# Nanobody edits against Cx9C motif-containing protein 4

The target was mitochondrial Cx9C motif-containing protein 4 from Exobasidiomycetes.

Target sequence: MPSDNLDGDSPCHPHACAIQSCMQKTWDQDKCQALIDDLHRCCARFYIKKPGAATESCPLESVVRKRLKGMNEDGLLKDMEKNAK

Starting nanobody, numbered sequentially along the chain: DVQLVESGGGSVQAGGSLRLSCAASGKDGELYLMGWFRQAPGKEREGVAAGFIGWPGRYYADSVKGRFTVSLDNAENTVYLQMNSLKPEDTALYYCAADFDSRDGGGGLVRYLYWGQGTQVTVSS

Computed backbone of the complex, before any changes:
């Protein structure tokens, strides 16, 4: 399982690497969806821990919030909304 | 409905360059993933290059790495494929593909995959 690496130099990078490998082998986004969802969960935890920060492995915070709605991650989404503004 | 319109195909000699573009129009959620696939006669369709909207990940087939570059314009919902150092083996019908995220916060919507009509790329030796 990819680590979050939230306190390191490249938060969520292992999750991005897992998606890279899957997409290059399958070219089938549906087959990689669980890995993509895990990245978004990692990115949610990153933005909760470090509001206003950025990392190259993560979509913008607003994109992550939108994806979490589709993933039924109400707990993570609620925690992200607490840190908004 | 989503419509994908490819352009930029054509004929070029080996070593040449072409730039494909594909604009997505219509409504069905937000654009999520765009990419290029190709199919040569008698072969199965294969992935060429792809990228996610709003995210830096870009994916390439081994056969095109270093020669092709995919880029995305989020404001115009457009994906580009810059093809350099073209080889006769790159001859194929190139398809744009797009996937829209139409899942809402519990609705159970299935994400969509849309395909363009294809644009022919022919590389002569």
């Amino acid at each position: 399982m990819p680590s979050d690496n939230l306190d390191g130099d490249s938060p969520c990078h292992p999750h991005a690497c897992a998606i890279q490998s899957c997409m290059q082998k399958t070219w089938d986004q549906d087959k990689c969806q669980a890995l993509i969802d895990d990245l978004h969960r990692c990115c949610a935890r990153f933005y909760i821990k470090k509001p206003g920060a950025a990392t190259e492995s993560c979509p913008l915070e607003s994109v992550v919030r939108k994806r979490l709605k589709g993933m039924n991650e109400d707990g993570l989404l609620k925690d992200m909304e607490k840190n908004a503004k | 409905d989503v419509q994908l319109v490819e352009s930029g195909g054509g004929s070029v000699q080996a070593g040449g360059s072409l730039r494909l573009s594909c604009a997505a129009s219509g409504k069905d959620g937000e654009l999520y993933l765009m990419g290029w696939f190709r199919q040569a006669p008698g072969k199965e369709r294969e992935g060429v290059a792809a990228g996610f909207i709003g995210w830096p990940g870009r994916y390439y087939a081994d056969s095109v790495k270093g020669r092709f570059t995919v880029s995305l314009d989020n404001a115009e919902n457009t994906v580009y494929l810059q093809m350099n150092s073209l080889k006769p083996e790159d001859t194929a019908l190139y398809y744009c593909a797009a996937d829209f995220d139409s899942r809402d916060g519990g609705g159970g919507l299935v994400r969509y995959l849309y395909w363009g009509q294809g644009t022919q790329v022919t590389v002569s030796s």

All structures and effects described here were computed, and none was confirmed by experiment.

## The CDR2 face and the CDR3 loop

In the first step, p.Tyr59Glu + p.Asp99Ser, the predicted grip on the target loosened greatly. Tyr59 in CDR2 had rested against target Gln20, Met23 and Trp27, while Asp99 in CDR3 had only grazed target Gln29. The variant could not be placed reliably. A charged glutamate probably suited this largely nonpolar patch poorly, although the edits were not tested separately. The starting design was retained.

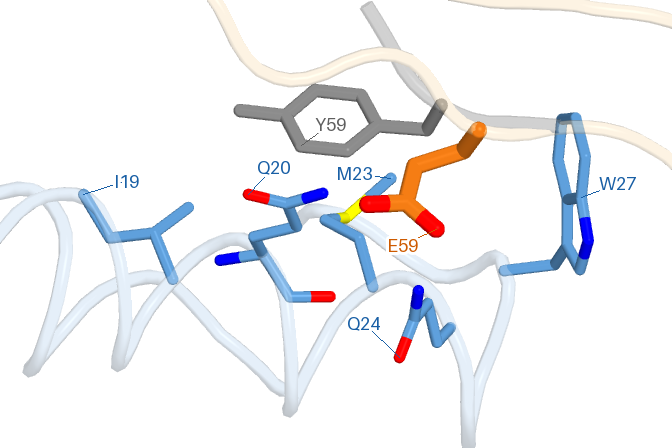
The p.Tyr59Glu site beside target Gln20, Met23 and Trp27, with the old side chain in gray, the new one in orange and target residues in blue. Throughout, dashed lines are the polar contacts of just the one model drawn; some don't hold up in repeat predictions, and the text doesn't count them.

Introduced into the starting design, p.Ser102Thr roughly preserved predicted binding. Neither residue made a consistent contact from this CDR3 position, so the added methyl group apparently had nothing to engage. The edit was not kept.

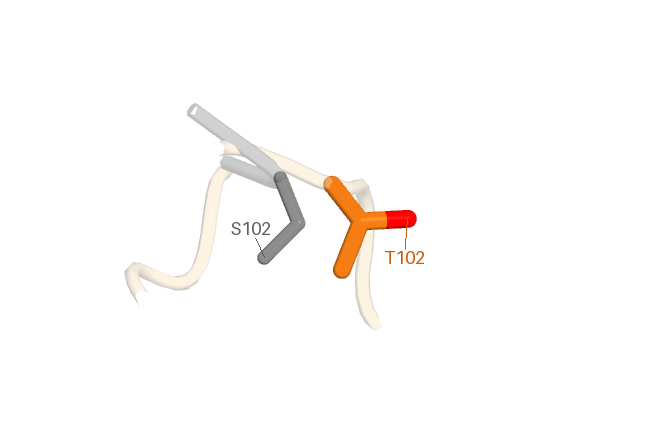
The p.Ser102Thr site, with no target residue near enough to be drawn.

The p.Gly105Asp variant was expected to bind about as well as the starting design. This CDR3 position also lacked a lasting target contact before and after the edit, which may explain why a new negative charge was tolerated. Glycine was retained.

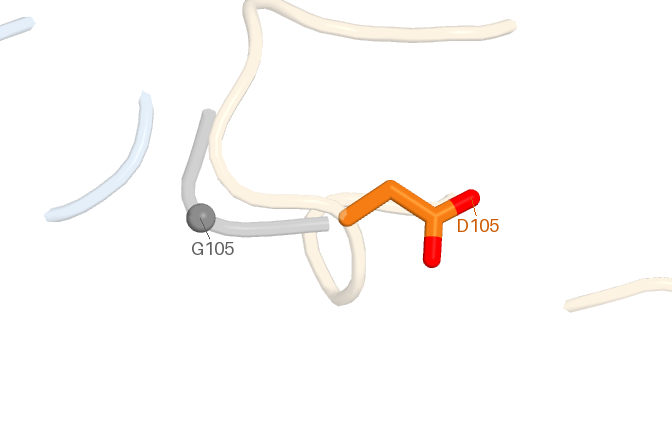
The p.Gly105Asp site, with the old binder superposed on the new pose and no target residue close enough to show.

For p.Ala50Val + p.Tyr59Ser, modelled binding was weaker than that of the starting design. In CDR2, Ala50 had just brushed target Trp27, and Tyr59 had covered that residue along with target Gln20 and Met23. No dependable pose emerged for the variant. Serine could hardly replace a ring's packing surface, and valine may have added crowding. Both edits were dropped.

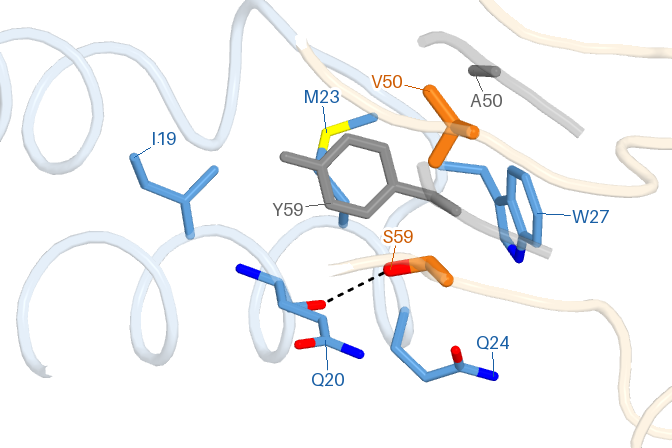
The p.Ala50Val + p.Tyr59Ser edits near target Gln20, Met23 and Trp27.

## Around target Gln29, Arg67 and Trp27

Variant p.Tyr32Asn + p.Asp101Glu had a higher predicted affinity than the starting design. In CDR1, Tyr32 had leaned on target Gln29 and Arg67, whereas Asn32 hydrogen-bonded to Gln29. In CDR3, Glu101 kept the salt bridge to target Arg67 but not the packing that Asp101 had also provided. Elsewhere, binder Ala50 settled against target Trp27, Phe52 left target Ile36, and Arg111 lost its hydrogen bond to target Gln29. A small amide and a longer acid may have fitted this polar region better, but neither could be credited alone. The pair was carried forward as the best design so far.

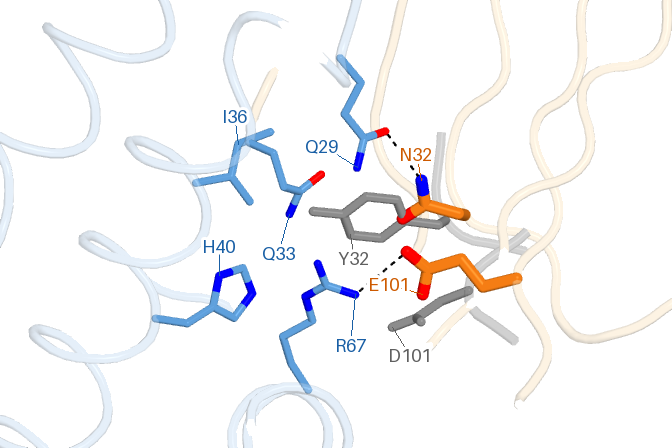
The p.Tyr32Asn + p.Asp101Glu edits with target Gln29, Gln33 and Arg67.

With p.Tyr59Leu + p.Arg111Asn, the modelled grip loosened. Leu59 still lay against target Met23 and Trp27 but no longer reached Ile19 and Gln20. In CDR3, Arg111 had packed against target Gln29 and formed a salt bridge with Asp30, whereas the short, neutral Asn111 scarcely met either. Binder Ala50 also parted from target Trp27. Reduced reach at either edited position could have been responsible, and the pair was discarded.

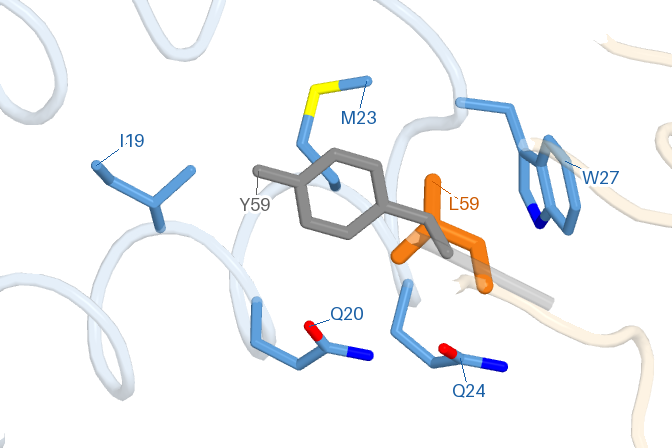
The p.Tyr59Leu site among target Ile19, Gln20, Met23 and Trp27.

Built into the best design so far, p.Asp99Thr + p.Gly106Ser tightened predicted binding. Thr99, like the aspartate, only skimmed target Gln29, and CDR3 position 106 made no regular contact as either residue. The only new feature, binder Arg111 approaching the likewise positive target Arg67, was not obviously favorable, so the contacts did not explain the gain. Both edits entered the best design so far.

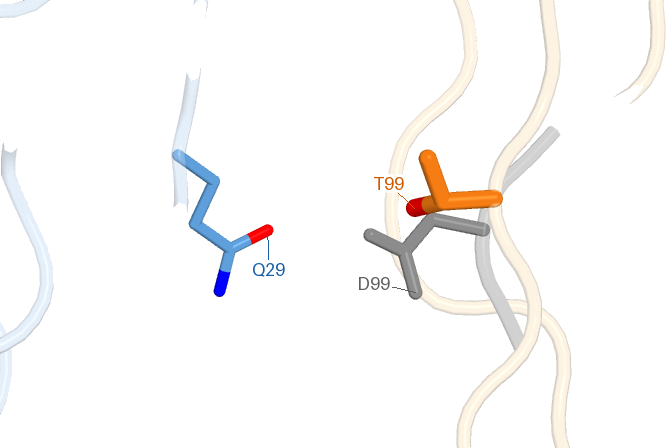
The p.Asp99Thr site next to target Gln29.

The p.Arg111Glu edit was predicted to leave the binder less able to bind. Arg111 had packed against target Gln29, hydrogen-bonded to Gln33 and paired with Asp30, despite lying near Arg67. Glu111 hydrogen-bonded to target Gln29 but brought a negative charge close to Asp30. Exchanging attraction for repulsion probably outweighed the new contacts of binder Leu33 and Thr99 with target Gln29. Arginine was retained.

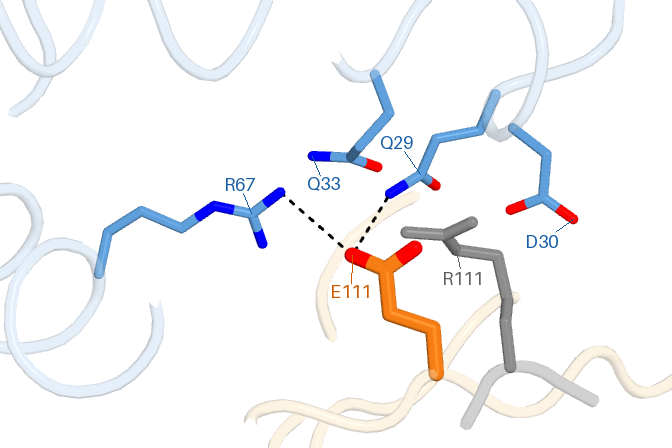
The p.Arg111Glu site with target Gln29, Asp30, Gln33 and Arg67.

For p.Ala50Phe, computed binding was weaker than that of the best design so far. Phe50 packed against target Trp27, as the alanine had, but binder Tyr59 lost its own contact with that tryptophan. The added ring seemed to compete with an existing partner for the same surface. The edit was not adopted.

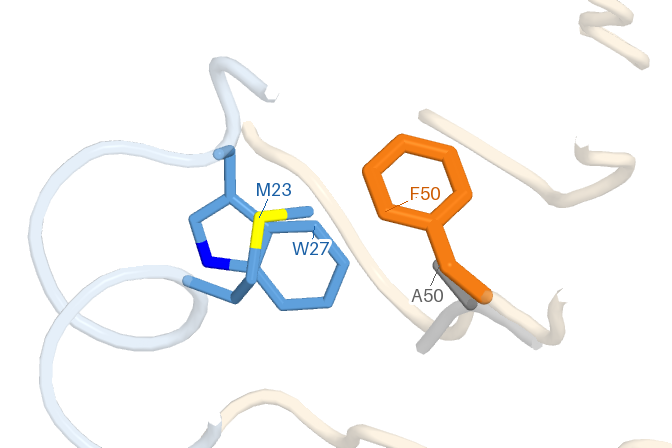
The p.Ala50Phe site beside target Met23 and Trp27.

Variant p.Asn32Tyr + p.Arg103Tyr had a predicted affinity similar to that of the best design so far. The restored Tyr32 traded the hydrogen bond with target Gln29 for packing against Gln29 and Arg67 and a hydrogen bond to Gln33. In CDR3, Arg103 had hardly touched target Arg67 and Gly70, while Tyr103 lay on Gly70 and hydrogen-bonded to the Lys66 backbone. However, binder Ala50, Phe52 and Trp55 lost packing with target Trp27, Gln29 and Ile36, respectively. Gains and losses may have cancelled, and neither edit was kept.

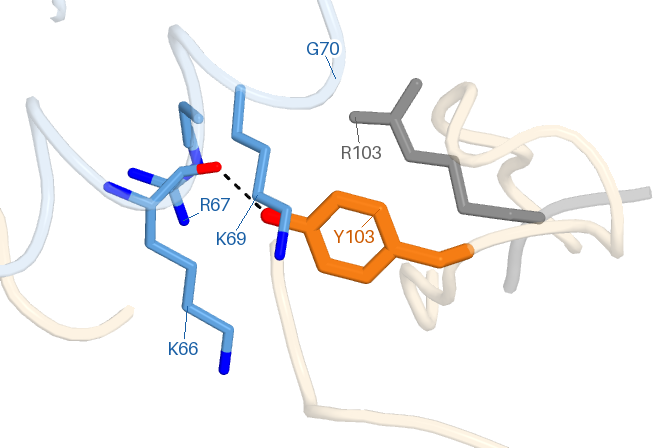
The p.Arg103Tyr site along target Lys66, Arg67, Lys69 and Gly70.

With p.Asn32Arg, the predicted grip slackened. The hydrogen bond from Asn32 to target Gln29 disappeared, and Arg32 sat near target Arg67. Because neutral asparagine and tyrosine had both been accommodated here, charge repulsion was a plausible cause. Asn32 stayed in place.

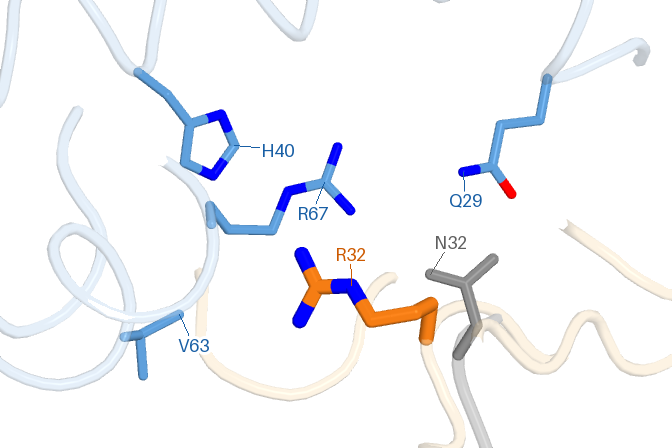
The p.Asn32Arg site with target Gln29, His40, Val63 and Arg67.

## CDR2 and the surface around target Gln20 and Met23

Engineered into the best design so far, p.Leu33Val + p.Tyr59Leu loosened modelled binding. In CDR1, Val33 packed against target Gln29, which Leu33 had merely grazed. Leu59 contacted target Met23, Gln24 and Trp27 but again gave up Ile19 and Gln20, while binder Phe52 shifted from target Gln29 to Met23. The repeated pattern suggested that leucine covered this helix less well than tyrosine, though a role for Val33 could not be excluded. The pair was set aside.

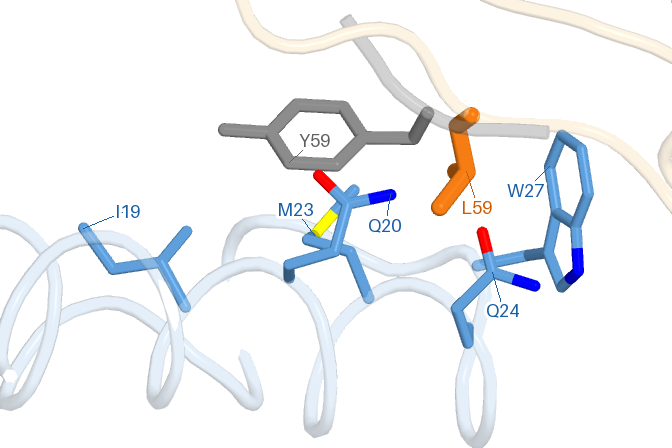
The p.Tyr59Leu site facing target Gln20, Met23, Gln24 and Trp27.

The p.Arg58Thr + p.Tyr59Glu variant was expected to be far less able to bind. In CDR2, Arg58 had made only glancing contact with target Gln20, whereas Tyr59 had spanned target Ile19, Gln20, Met23 and Trp27. As with the earlier Glu59 variant, no trustworthy pose was obtained, which pointed to the shared glutamate without isolating it. Neither edit was retained.

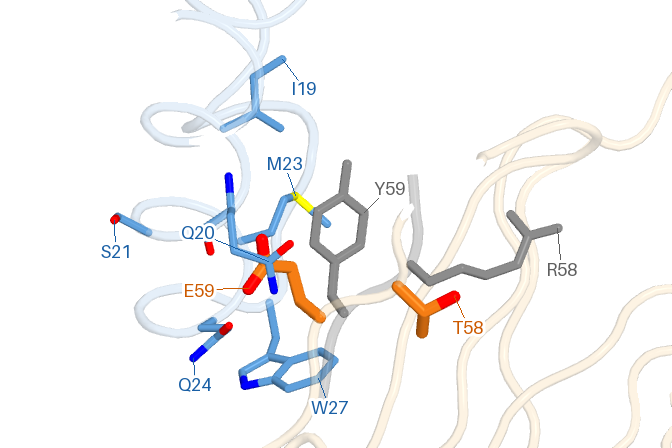
The p.Arg58Thr + p.Tyr59Glu variant superposed on the earlier design's pose, near target Ile19, Gln20, Met23 and Trp27.

For p.Phe52Tyr, predicted binding was on par with that of the best design so far. The CDR2 ring still packed against target Gln29 and added a hydrogen bond to it. Binder Leu33 and Thr99 also engaged that glutamine, but Ala50 lost target Trp27. The hydroxyl appeared to be tolerated without net benefit, and phenylalanine was kept.

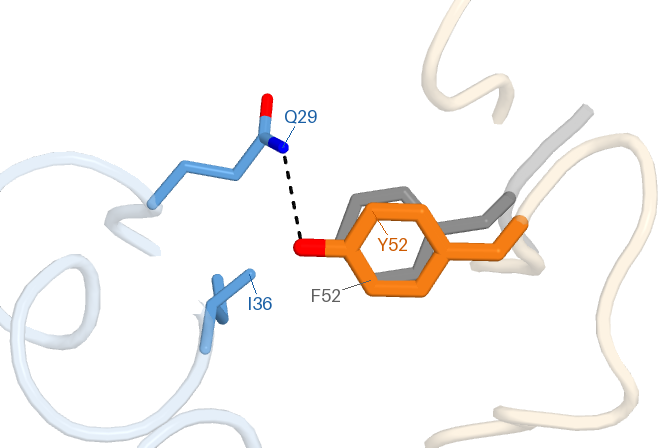
The p.Phe52Tyr site with target Gln29 and Ile36.

Variant p.Gly57Arg had a higher computed affinity than the best design so far. Gly57 in CDR2 had made no sustained contact, whereas Arg57 hydrogen-bonded to target His13 and Gln20 and packed against Ala16. In addition, binder Gly54 formed a backbone-to-backbone hydrogen bond with target Leu60, Phe52 reached target Met23, and Asn32 hydrogen-bonded to target Arg67. The long side chain with its polar tip probably recruited an underused stretch of helix and helped seat the loop. This variant became the best design so far.

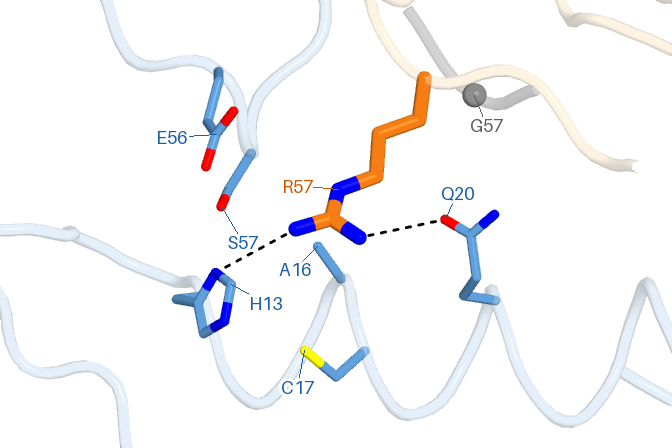
The p.Gly57Arg site with target His13, Ala16 and Gln20.

With p.Gly54Tyr + p.Tyr59Ser, the modelled grip loosened sharply. Tyr54 in CDR2 lost the backbone bond to target Leu60 and only brushed Pro59. Ser59 kept contact with target Trp27 and hydrogen-bonded to the Gln20 backbone, but gave up packing against Gln20, Met23 and Gln24. The loss was larger than for the earlier Ser59 variant, so replacing the flexible glycine may have contributed, although the backgrounds differed. Both edits were discarded.

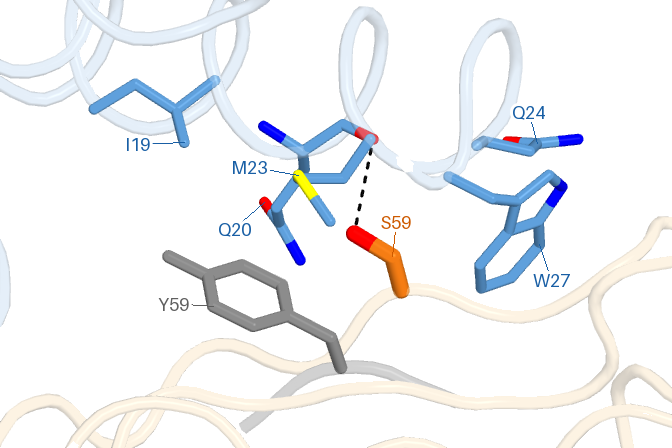
The p.Tyr59Ser site against target Gln20, Met23, Gln24 and Trp27.

Introduced into the best design so far, p.Phe52Leu weakened predicted binding. Phe52 had lain against target Met23 and Gln29, whereas Leu52 packed against Ile36, which binder Trp55 no longer contacted. The hydrogen bonds from binder Gly54 to target Leu60 and from Asn32 to target Arg67 were also lost. Since tyrosine had been tolerated, an aromatic ring here probably helped position CDR2. The edit was not kept.

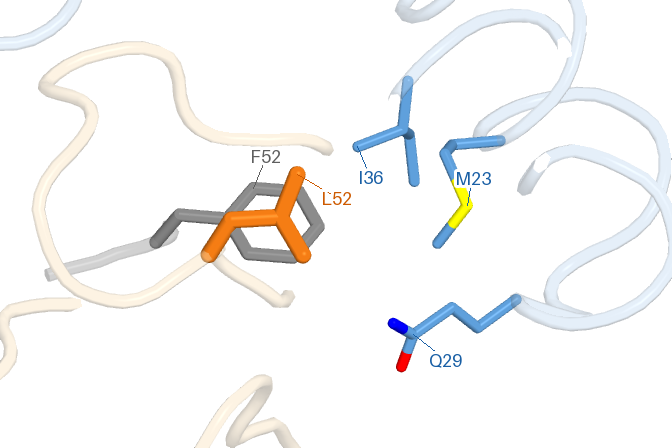
The p.Phe52Leu site with target Met23, Gln29 and Ile36.

## The complete interface

The best design overall carried p.Tyr32Asn + p.Gly57Arg + p.Asp99Thr + p.Asp101Glu + p.Gly106Ser. It was predicted to bind far better than the starting nanobody, with moderate confidence in the modelled interface.

Final sequence: DVQLVESGGGSVQAGGSLRLSCAASGKDGELNLMGWFRQAPGKEREGVAAGFIGWPRRYYADSVKGRFTVSLDNAENTVYLQMNSLKPEDTALYYCAATFESRDGSGGLVRYLYWGQGTQVTVSS

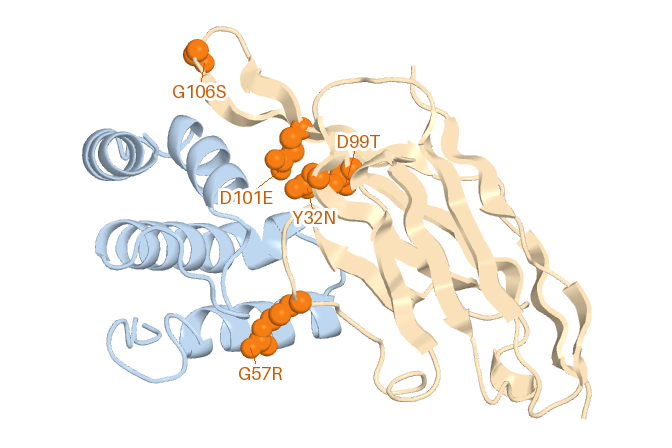
The whole final complex, with the target in pale blue, the binder in pale orange and side chains that differ from the start as orange spheres.

The predictions favored an aromatic core in CDR2. Binder Tyr59 covered target Gln20, Met23, Gln24 and Trp27, and every variant replacing it fared worse, although each carried another edit. Position 52 suited phenylalanine or tyrosine beside target Gln29. Binder Trp55, against target Ile19, Ile36, Leu39, His40 and Pro59, and framework Phe37, against target Trp27, also contributed packing but were never varied.

Around this core, the models favored matched polar groups: binder Arg57 for target His13 and Gln20, Arg111 for target Asp30 and Gln33, and a neutral residue at position 32 near target Gln29 and Arg67. Binder Glu30 and Glu101 supplied acidic partners for target Lys66 and Arg67. Small residues appeared preferable at binder positions 50 and 54, while the edits at 102 and 105 made little difference.

The predictions argued against bulk at binder position 50, loss of the rings at 52 or 59, a positive charge at 32 near target Arg67, and a negative charge at 111 near target Asp30.